Antibody Fv recognition of a bacterial NIPSNAP domain-containing protein

The target is a bacterial NIPSNAP domain-containing protein: MIFEMRIYTIKIGQLNNYINHFETIGMPIISKYATLVGYWHTEIGELNQVIHIWSYHDLNERSQKRIELYKDSEWLTEFIPEAMNMLEKQESKILSAANFSPIK

The starting Fv, with VH and VL each numbered sequentially, is: VH: QITLKESGPTLVKPTQTLTLTCSFSGFSLTTGLVSVGWIRQPPGKALEWLALINYKDEKSHTTSLKTRLTISKDTSKNQVVLTMTNMDPVDTATYYCARFSILGLGSQLAIDIWGQGTTVTVSS VL: ELVLTQPPSVSAAPGQKVTISCSGSSSNFLLYEISWYQQLPGTAPKLLIYDQLPASSGIPDRFSGSKSGTSATLGITGLQTGDEADYYCGTSDTSPDTFVFGGGTELTVL

This is the structural model for those sequences.
């Protein structure tokens, strides 16, 4: 099991709009291709960020599922255009669980 | 329509400093999703990335040329400038300005828009 | 630092399929989003593939990308004489943002 942590910095004033767009449009689509572990936004520290973690069996599955997602016409036409307009920065990390992690 | 265009001298003498300007239109350096950088290609040889600058003025340079390269920007003019010191005949190449972008919800840069390039000859 | 290695040349006949490999020096190669560039003679390079997907809707379906283990592959089916070009793989790293190309592959269509 591997995990991908994505950290998006949202443009000032757009955080709630981004979360709403993801909840109503994005999440129903991406749920067909990926497993959400958790989805957070920052309260203190570096503001206007969403931080979300996804799980995959391995990197090959992640690669295949990303191809399938980016062939989904609703993803490309209904979610991506507005989402990209709200983003300032995108970061990603691939994680392996420590043996003591409750999620592994 | 997104364009980038290189300008500067086409002939420099050995030891001189090369200054190239990239003028771009159709986008601005205002988010972390795009950066502007430089690539060169000696005649008949491979592409070589040189330098990159982002919207926060964070800069990077290829390790082998780090001490010779300076990259800067003027956001109000949509320009990026590359300076390369102590030019040598081996630096003869076509120099490209390009846009480096994160595409879709990716996490790494690709070079999605290229200038036409400018050929610089270093000769006595 | 990641090193990308490509064969110096490949050739195939019109109508055939050809593949161009891009081998990475890192055991974590699958984490890298590999891009592919076509450079027609006398022109600037053009982005074809980004992370196994066509970079834009204008890219012919004949071009495909794949990645497995420590290698990425550009596939070209229905080969045409106009596909004769140099092909480069590339990727970036972060902190700081840097970029690297493979050595390039010359495709000859005979």

All structures here are predicted, and every effect on binding is a judgement drawn from how a model scores the interface, not a measurement.

The first mutant, VL P96F in CDR-L3, scores level with its parent, the starting design. Neither the proline nor the phenylalanine keeps up a contact with the target, so the added aromatic ring seems to have nothing to engage. The swap is not kept.

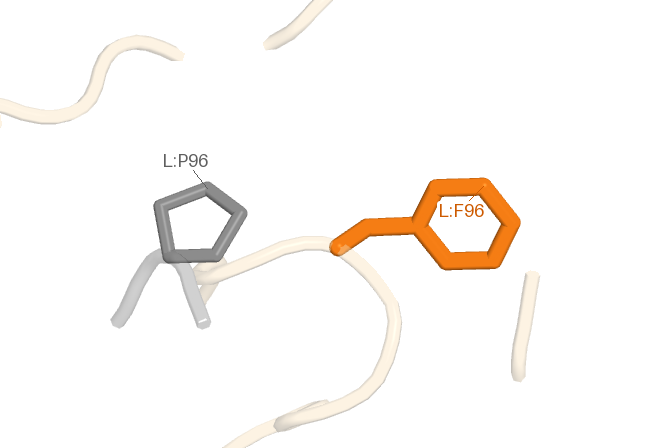
VL P96F, with the old binder laid onto the new pose, has the old side chain in gray and the new in orange; target residues, blue in other close-ups, are too distant to be drawn. These views use one predicted model apiece and draw its polar contacts as dashes; the text counts only contacts that most of the models share.

VH Y55W, in CDR-H2, leaves predicted binding about the same. The tyrosine lies against target Glu88 and hydrogen bonds to it, whereas the tryptophan only grazes it. Since the loss costs nothing evident, that hydrogen bond is probably a minor contributor. The parent retains its tyrosine.

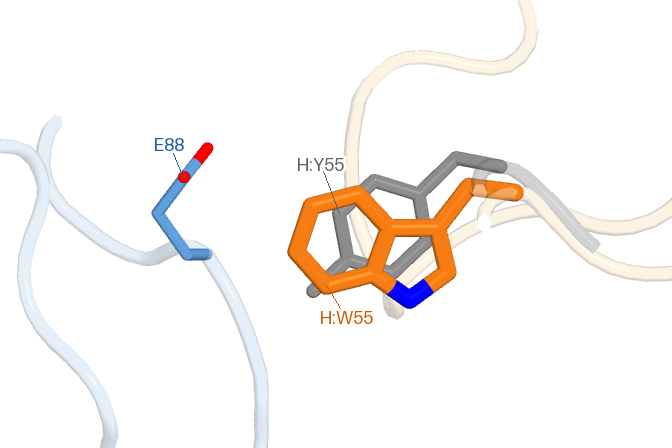
VH Y55W is shown beside target Glu88.

The calculation is indifferent to VH L33M in CDR-H1. Leucine rests against target Leu87 and Gln90; methionine keeps Gln90 and exchanges Leu87 for Met84 and Lys89. One nonpolar side chain appears to cover this surface about as well as the other, and the leucine stays.

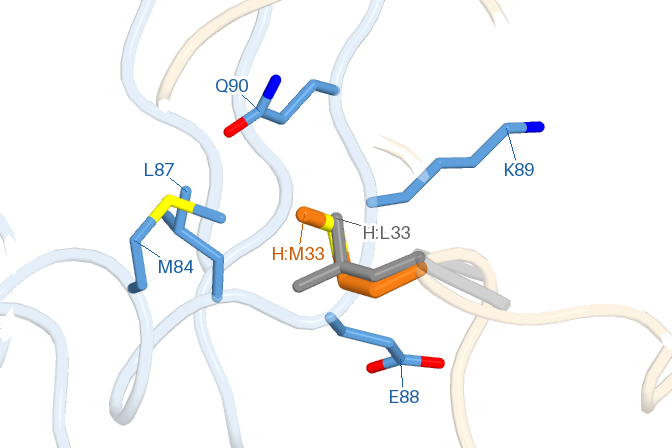
VH L33M appears with target Met84, Leu87, Glu88, Lys89 and Gln90.

VH T31Y, in the same loop, is predicted to diminish binding. The parent's threonine sits against target Glu88, but with tyrosine the model cannot place the Fv reliably. A large ring may be hard to accommodate so near the target's strand, although there are no dependable new contacts to confirm this.

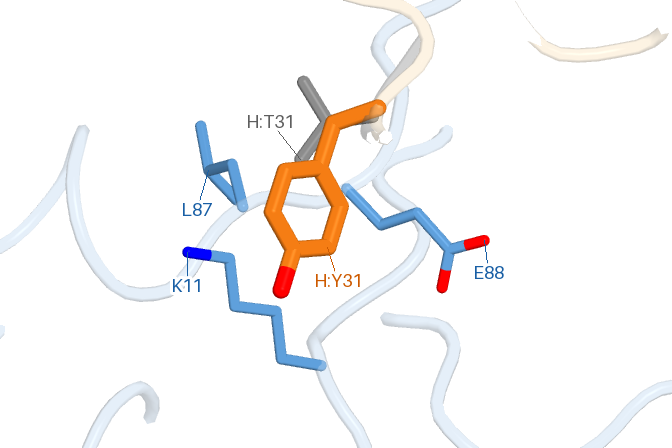
VH T31Y is drawn with target Lys11, Leu87 and Glu88.

The CDR-L2 swap VL Q52I is inferior by the score. Glutamine leans on Ile67 in a target helix, and the mutant has no well-defined binding position. Isoleucine might seem a natural partner for another isoleucine, but it is shorter than glutamine, branches near the backbone and lacks the amide. Any of these differences could be responsible.

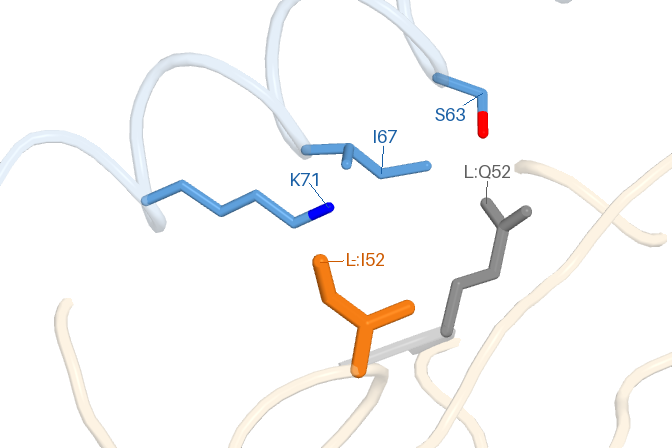
VL Q52I is shown with target Ser63, Ile67 and Lys71.

At the next position, VL L53S is disfavored by the calculation. Leucine lies against target Tyr70, and once it becomes serine the placement of the Fv is uncertain. A small polar side chain presumably cannot replace the nonpolar surface that leucine offers the tyrosine. The starting design remains the parent.

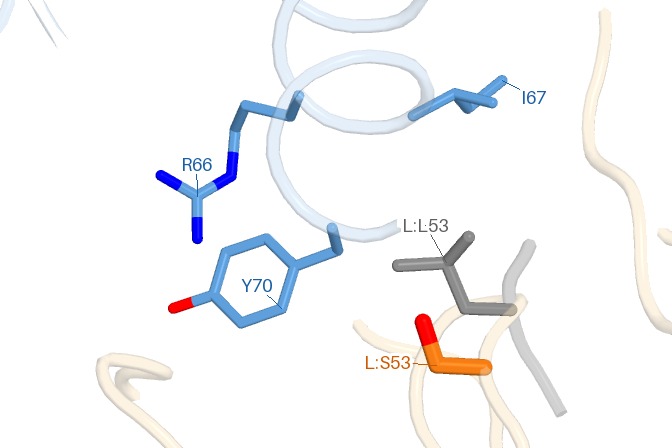
VL L53S appears alongside target Arg66, Ile67 and Tyr70.

VH G104L, in CDR-H3, is predicted to boost binding. Glycine merely brushes target Tyr70, Met84 and Gln90, while leucine settles against Tyr70 and hydrogen bonds to it through the backbone. Elsewhere, VH Leu105 gains contact with target Phe79, and VL Glu33 forms a salt bridge with target Arg66. The new side chain probably both covers the tyrosine and helps seat the neighboring loops. This mutant becomes the parent.

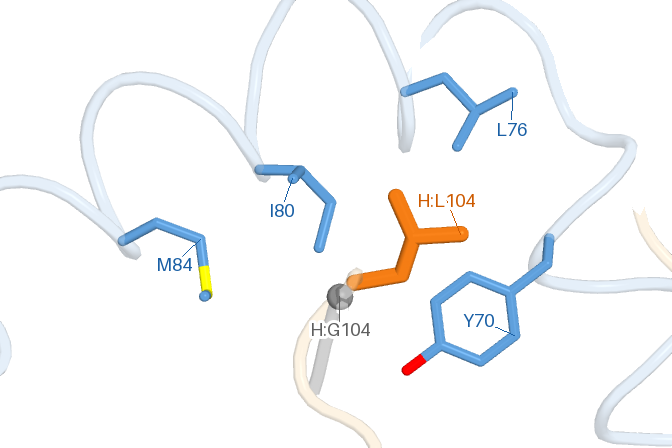
VH G104L is drawn among target Tyr70, Leu76, Ile80 and Met84.

The double mutant VH L105N + VL L30I is inferior to the new parent by the score. VH Leu105 occupies a hydrophobic patch formed by target Tyr8, Phe79, Ile80 and Met84. Asparagine preserves the backbone hydrogen bond to target Arg6 and adds hydrogen bonds to Tyr8 and Tyr70, but gives up Phe79 and Met84. In CDR-L1, VL Ile30 keeps target Leu59 and trades Asn60 for Ser63. The added polar bonds may be poor compensation for lost hydrophobic contact, though the effects of the two swaps cannot be separated.

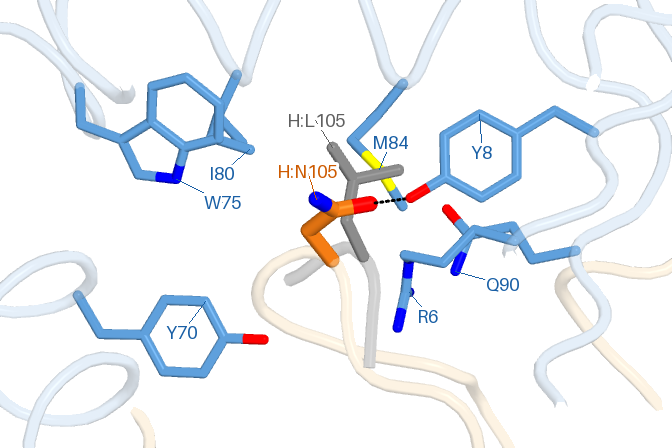
VH L105N is shown with target Arg6, Tyr8, Tyr70, Trp75, Ile80, Met84 and Gln90.

VL D51S, in CDR-L2, makes no appreciable difference to the score. Aspartate forms a salt bridge with target Arg66, whereas serine touches Tyr70. VL Glu33 also leaves Arg66 to hydrogen bond with Tyr70, and VH Leu104 loses its backbone bond to that tyrosine. In return, the VH Leu105 backbone picks up Arg66 and VL Leu30 reaches target Ser63. The gains and losses seem to cancel, and the swap is not carried forward.

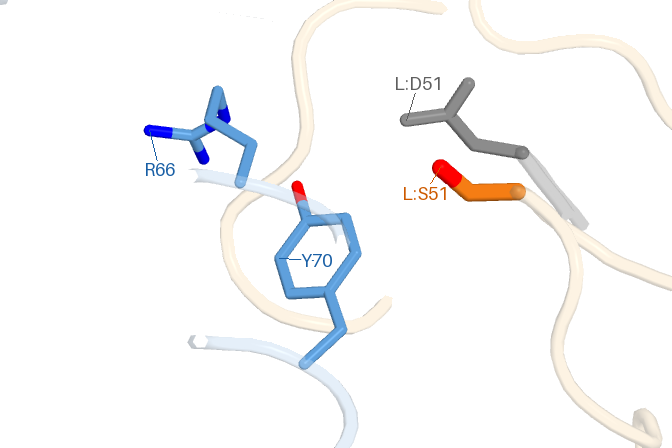
VL D51S appears with target Arg66 and Tyr70.

With VL L30N, binding is predicted to diminish. Leucine contacts both Leu59 and Asn60 on the target helix, and asparagine retains only Leu59. The contact between VH Leu105 and target Phe79 also disappears, as does the bridge from VL Glu33 to target Arg66. A nonpolar side chain here may therefore help hold both variable domains in position.

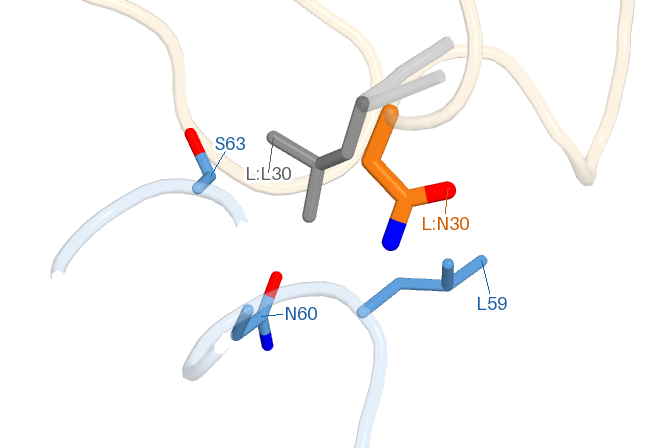
VL L30N is drawn beside target Leu59, Asn60 and Ser63.

VH G32W + VH L105F is strongly disfavored by the calculation. In the parent, VH Gly32 of CDR-H1 pairs its backbone with that of target Glu88, and VH Leu105 sits in the hydrophobic patch. The mutant yields no trustworthy arrangement of the complex. Both swaps add bulk where the partners are already close, so crowding is plausible, but it cannot be assigned to either site alone.

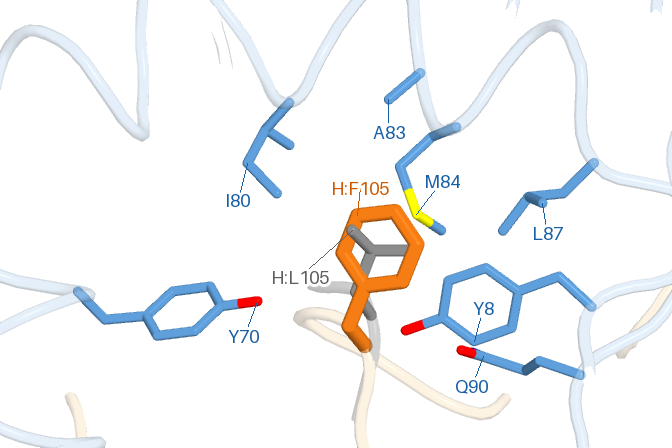
VH L105F is shown among target Tyr8, Tyr70, Ile80, Ala83, Met84, Leu87 and Gln90.

The swap VH Y55K comes out inferior by the score. In the current parent, the tyrosine only skims target Glu88 and Lys89. Lysine makes a salt bridge with Glu88, but VH Thr31 loses its contact with that residue, VH Leu105 parts from target Phe79, and VL Glu33 no longer bridges to target Arg66. The new ion pair apparently does not repay what is lost across the interface.

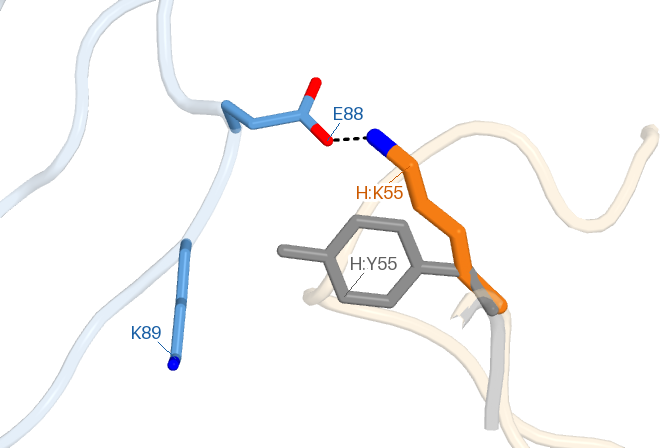
VH Y55K appears next to target Glu88 and Lys89.

Together, the CDR-H1 swaps VH T31N + VH L33H are predicted to diminish binding. Asparagine keeps only a trace of the threonine's contact with target Glu88. Histidine still meets target Leu87 and Gln90 and adds a hydrogen bond to the Leu87 backbone, but loses Lys89. VH Leu105 again separates from target Phe79. Looser packing may outweigh the extra bond, and either swap could be the cause.

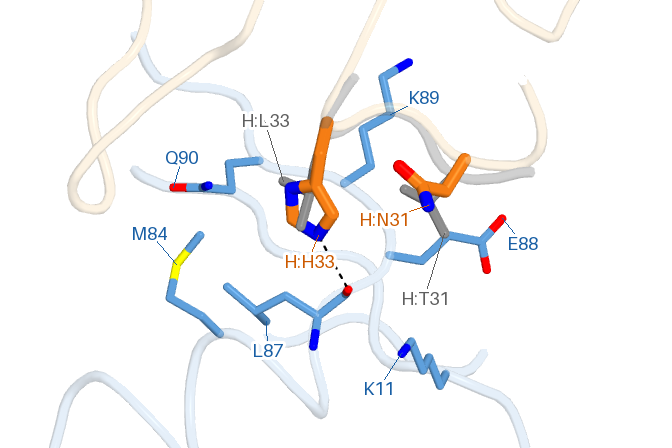
VH T31N + VH L33H is drawn with target Lys11, Met84, Leu87, Glu88, Lys89 and Gln90.

VL L31A, in CDR-L1, is favored by the calculation. Leucine touches target Leu59 and Ile94, and alanine touches only Leu59, so the contacts alone do not explain the gain. Perhaps the smaller side chain lets the loop sit more comfortably against the helix. The swap joins VH G104L in the parent.

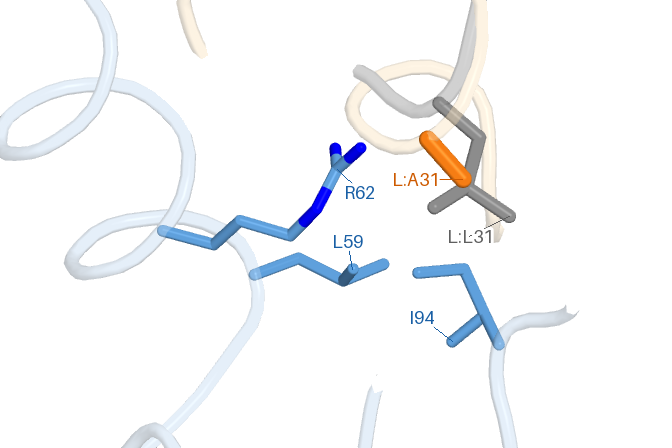
VL L31A is shown with target Leu59, Arg62 and Ile94.

For VH G32D, the prediction is sharply diminished binding. Glycine makes the main-chain hydrogen bond with target Glu88, and with aspartate the model finds no convincing way to dock the Fv. Charge repulsion from Glu88 may contribute. However, the earlier mutant carrying a neutral tryptophan here also fares very poorly, albeit with a second swap, which suggests that this close approach needs glycine's small size or backbone freedom.

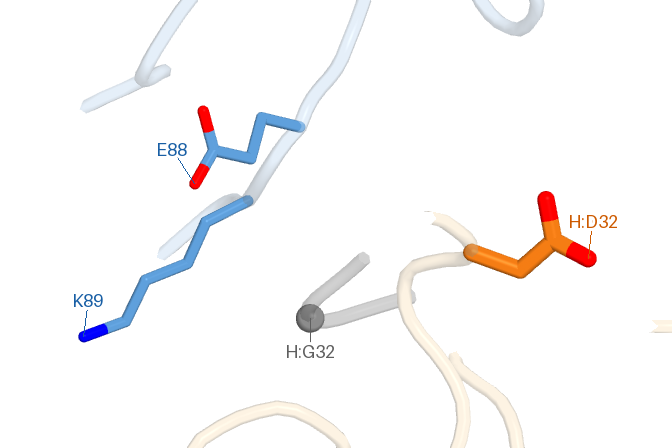
VH G32D, laid onto the parent's pose, appears with target Glu88 and Lys89.

VL E33Q, in CDR-L1, is disfavored by the calculation. Glutamate forms a salt bridge with target Arg66, whereas glutamine hardly reaches it, and the backbone hydrogen bond from VH Gly106 to target Arg6 is lost too. Because the swap removes the charge with little change in size, it points to the carboxylate as the useful feature. The parent keeps its glutamate.

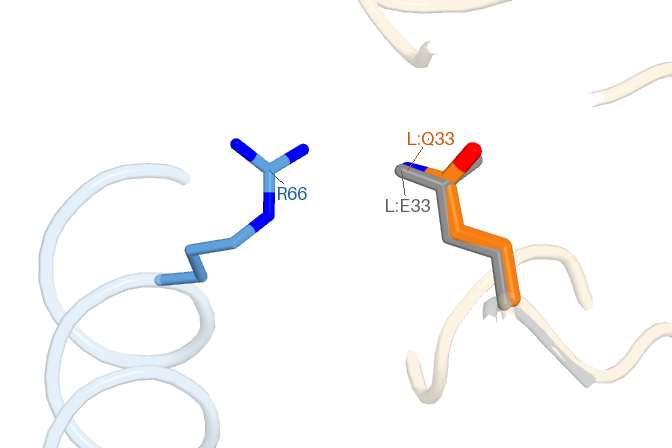
VL E33Q is drawn beside target Arg66.

The mutant VH S107D + VL N28K is superior by the score. In CDR-H3, serine has only glancing contact with target Arg6, Arg62, Gln90 and Ser92. Aspartate forms salt bridges with both arginines and a hydrogen bond with Gln90, although it also comes near the negative charge of target Glu4. In CDR-L1, asparagine grazes target Leu59, while lysine makes no lasting contact. Hydrogen bonds from the VH Gly106 backbone to target Arg6 and from VL Gln52 to target Ser63 are lost. The new salt bridges are a plausible source of the gain, but neither swap is tested alone. Both pass into the parent.

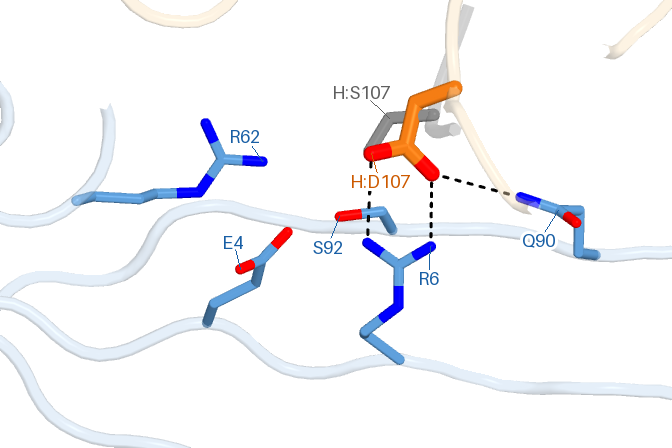
VH S107D is shown among target Glu4, Arg6, Arg62, Gln90 and Ser92.

VH D107E + VL L30R is predicted to diminish binding greatly. Glutamate, one methylene longer than aspartate, loses both arginine bridges and the Gln90 bond, and instead lies against target Ser92 and hydrogen bonds to its backbone. VL Arg30 gives up the leucine's contacts with target Leu59, Asn60 and Ser63 and finds no stable replacement. Target Arg66 gains bonds to the VH Leu104 backbone and VL Asp51, but these evidently do not compensate. Either swap, or both, could account for the drop, and neither is kept.

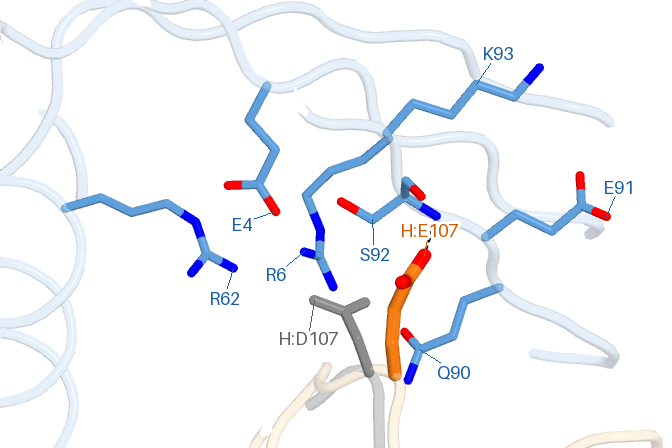
VH D107E appears with target Glu4, Arg6, Arg62, Gln90, Glu91, Ser92 and Lys93.

The best design overall carries VH G104L + VH S107D + VL N28K + VL L31A. It is far superior to the starting Fv by the score, and its interface is predicted with moderate confidence.

Its sequence is: VH: QITLKESGPTLVKPTQTLTLTCSFSGFSLTTGLVSVGWIRQPPGKALEWLALINYKDEKSHTTSLKTRLTISKDTSKNQVVLTMTNMDPVDTATYYCARFSILLLGDQLAIDIWGQGTTVTVSS VL: ELVLTQPPSVSAAPGQKVTISCSGSSSKFLAYEISWYQQLPGTAPKLLIYDQLPASSGIPDRFSGSKSGTSATLGITGLQTGDEADYYCGTSDTSPDTFVFGGGTELTVL

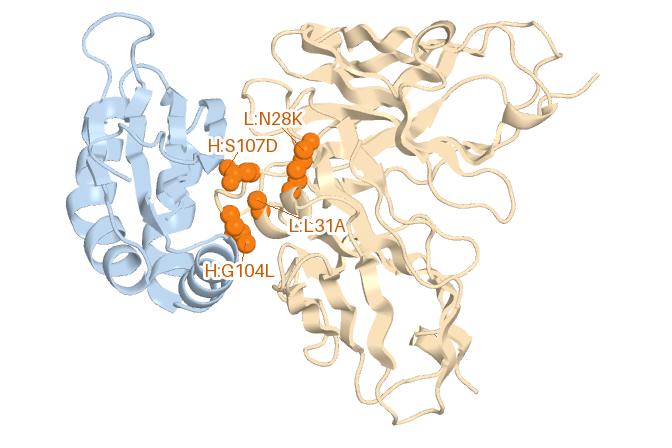
The whole final complex is shown with the target in pale blue, the binder in pale orange and the side chains that differ from the start as orange spheres.

Against this target, the predictions favor a CDR-H3 that combines nonpolar packing with a well-placed charge. VH Leu104 covers target Tyr70, and VH Leu105 meets target Phe79, Ile80 and Met84 while its backbone bonds to Arg6. The short acidic side chain of VH Asp107 reaches target Arg6 and Arg62. The support for leucine at VH 105 and aspartate at VH 107 rests on contacts and double mutants, so it is less direct than that for VH Leu104.

Along the target's helix, the calculation prefers leucine at VL 30 against Leu59 and a small alanine at VL 31, whose backbone bonds to Arg62 in the final design. It also prefers glutamate at VL 33 for target Arg66, glutamine at VL 52 against Ile67 and leucine at VL 53 against Tyr70. At the target's strand, it favors VH Gly32 for backbone pairing with Glu88, with the compact VH Thr31 alongside. VH 33, VL 51 and VL 96 each tolerate the single swap tried, and VH 55 accepts tryptophan but not lysine.

The predictions argue against bulk at VH 31, replacing VH Gly32, putting polar side chains in place of the leucines at VL 30 and VL 53, and neutralizing VL Glu33. They also give little reward to a new hydrogen bond or salt bridge that comes at the expense of existing packing.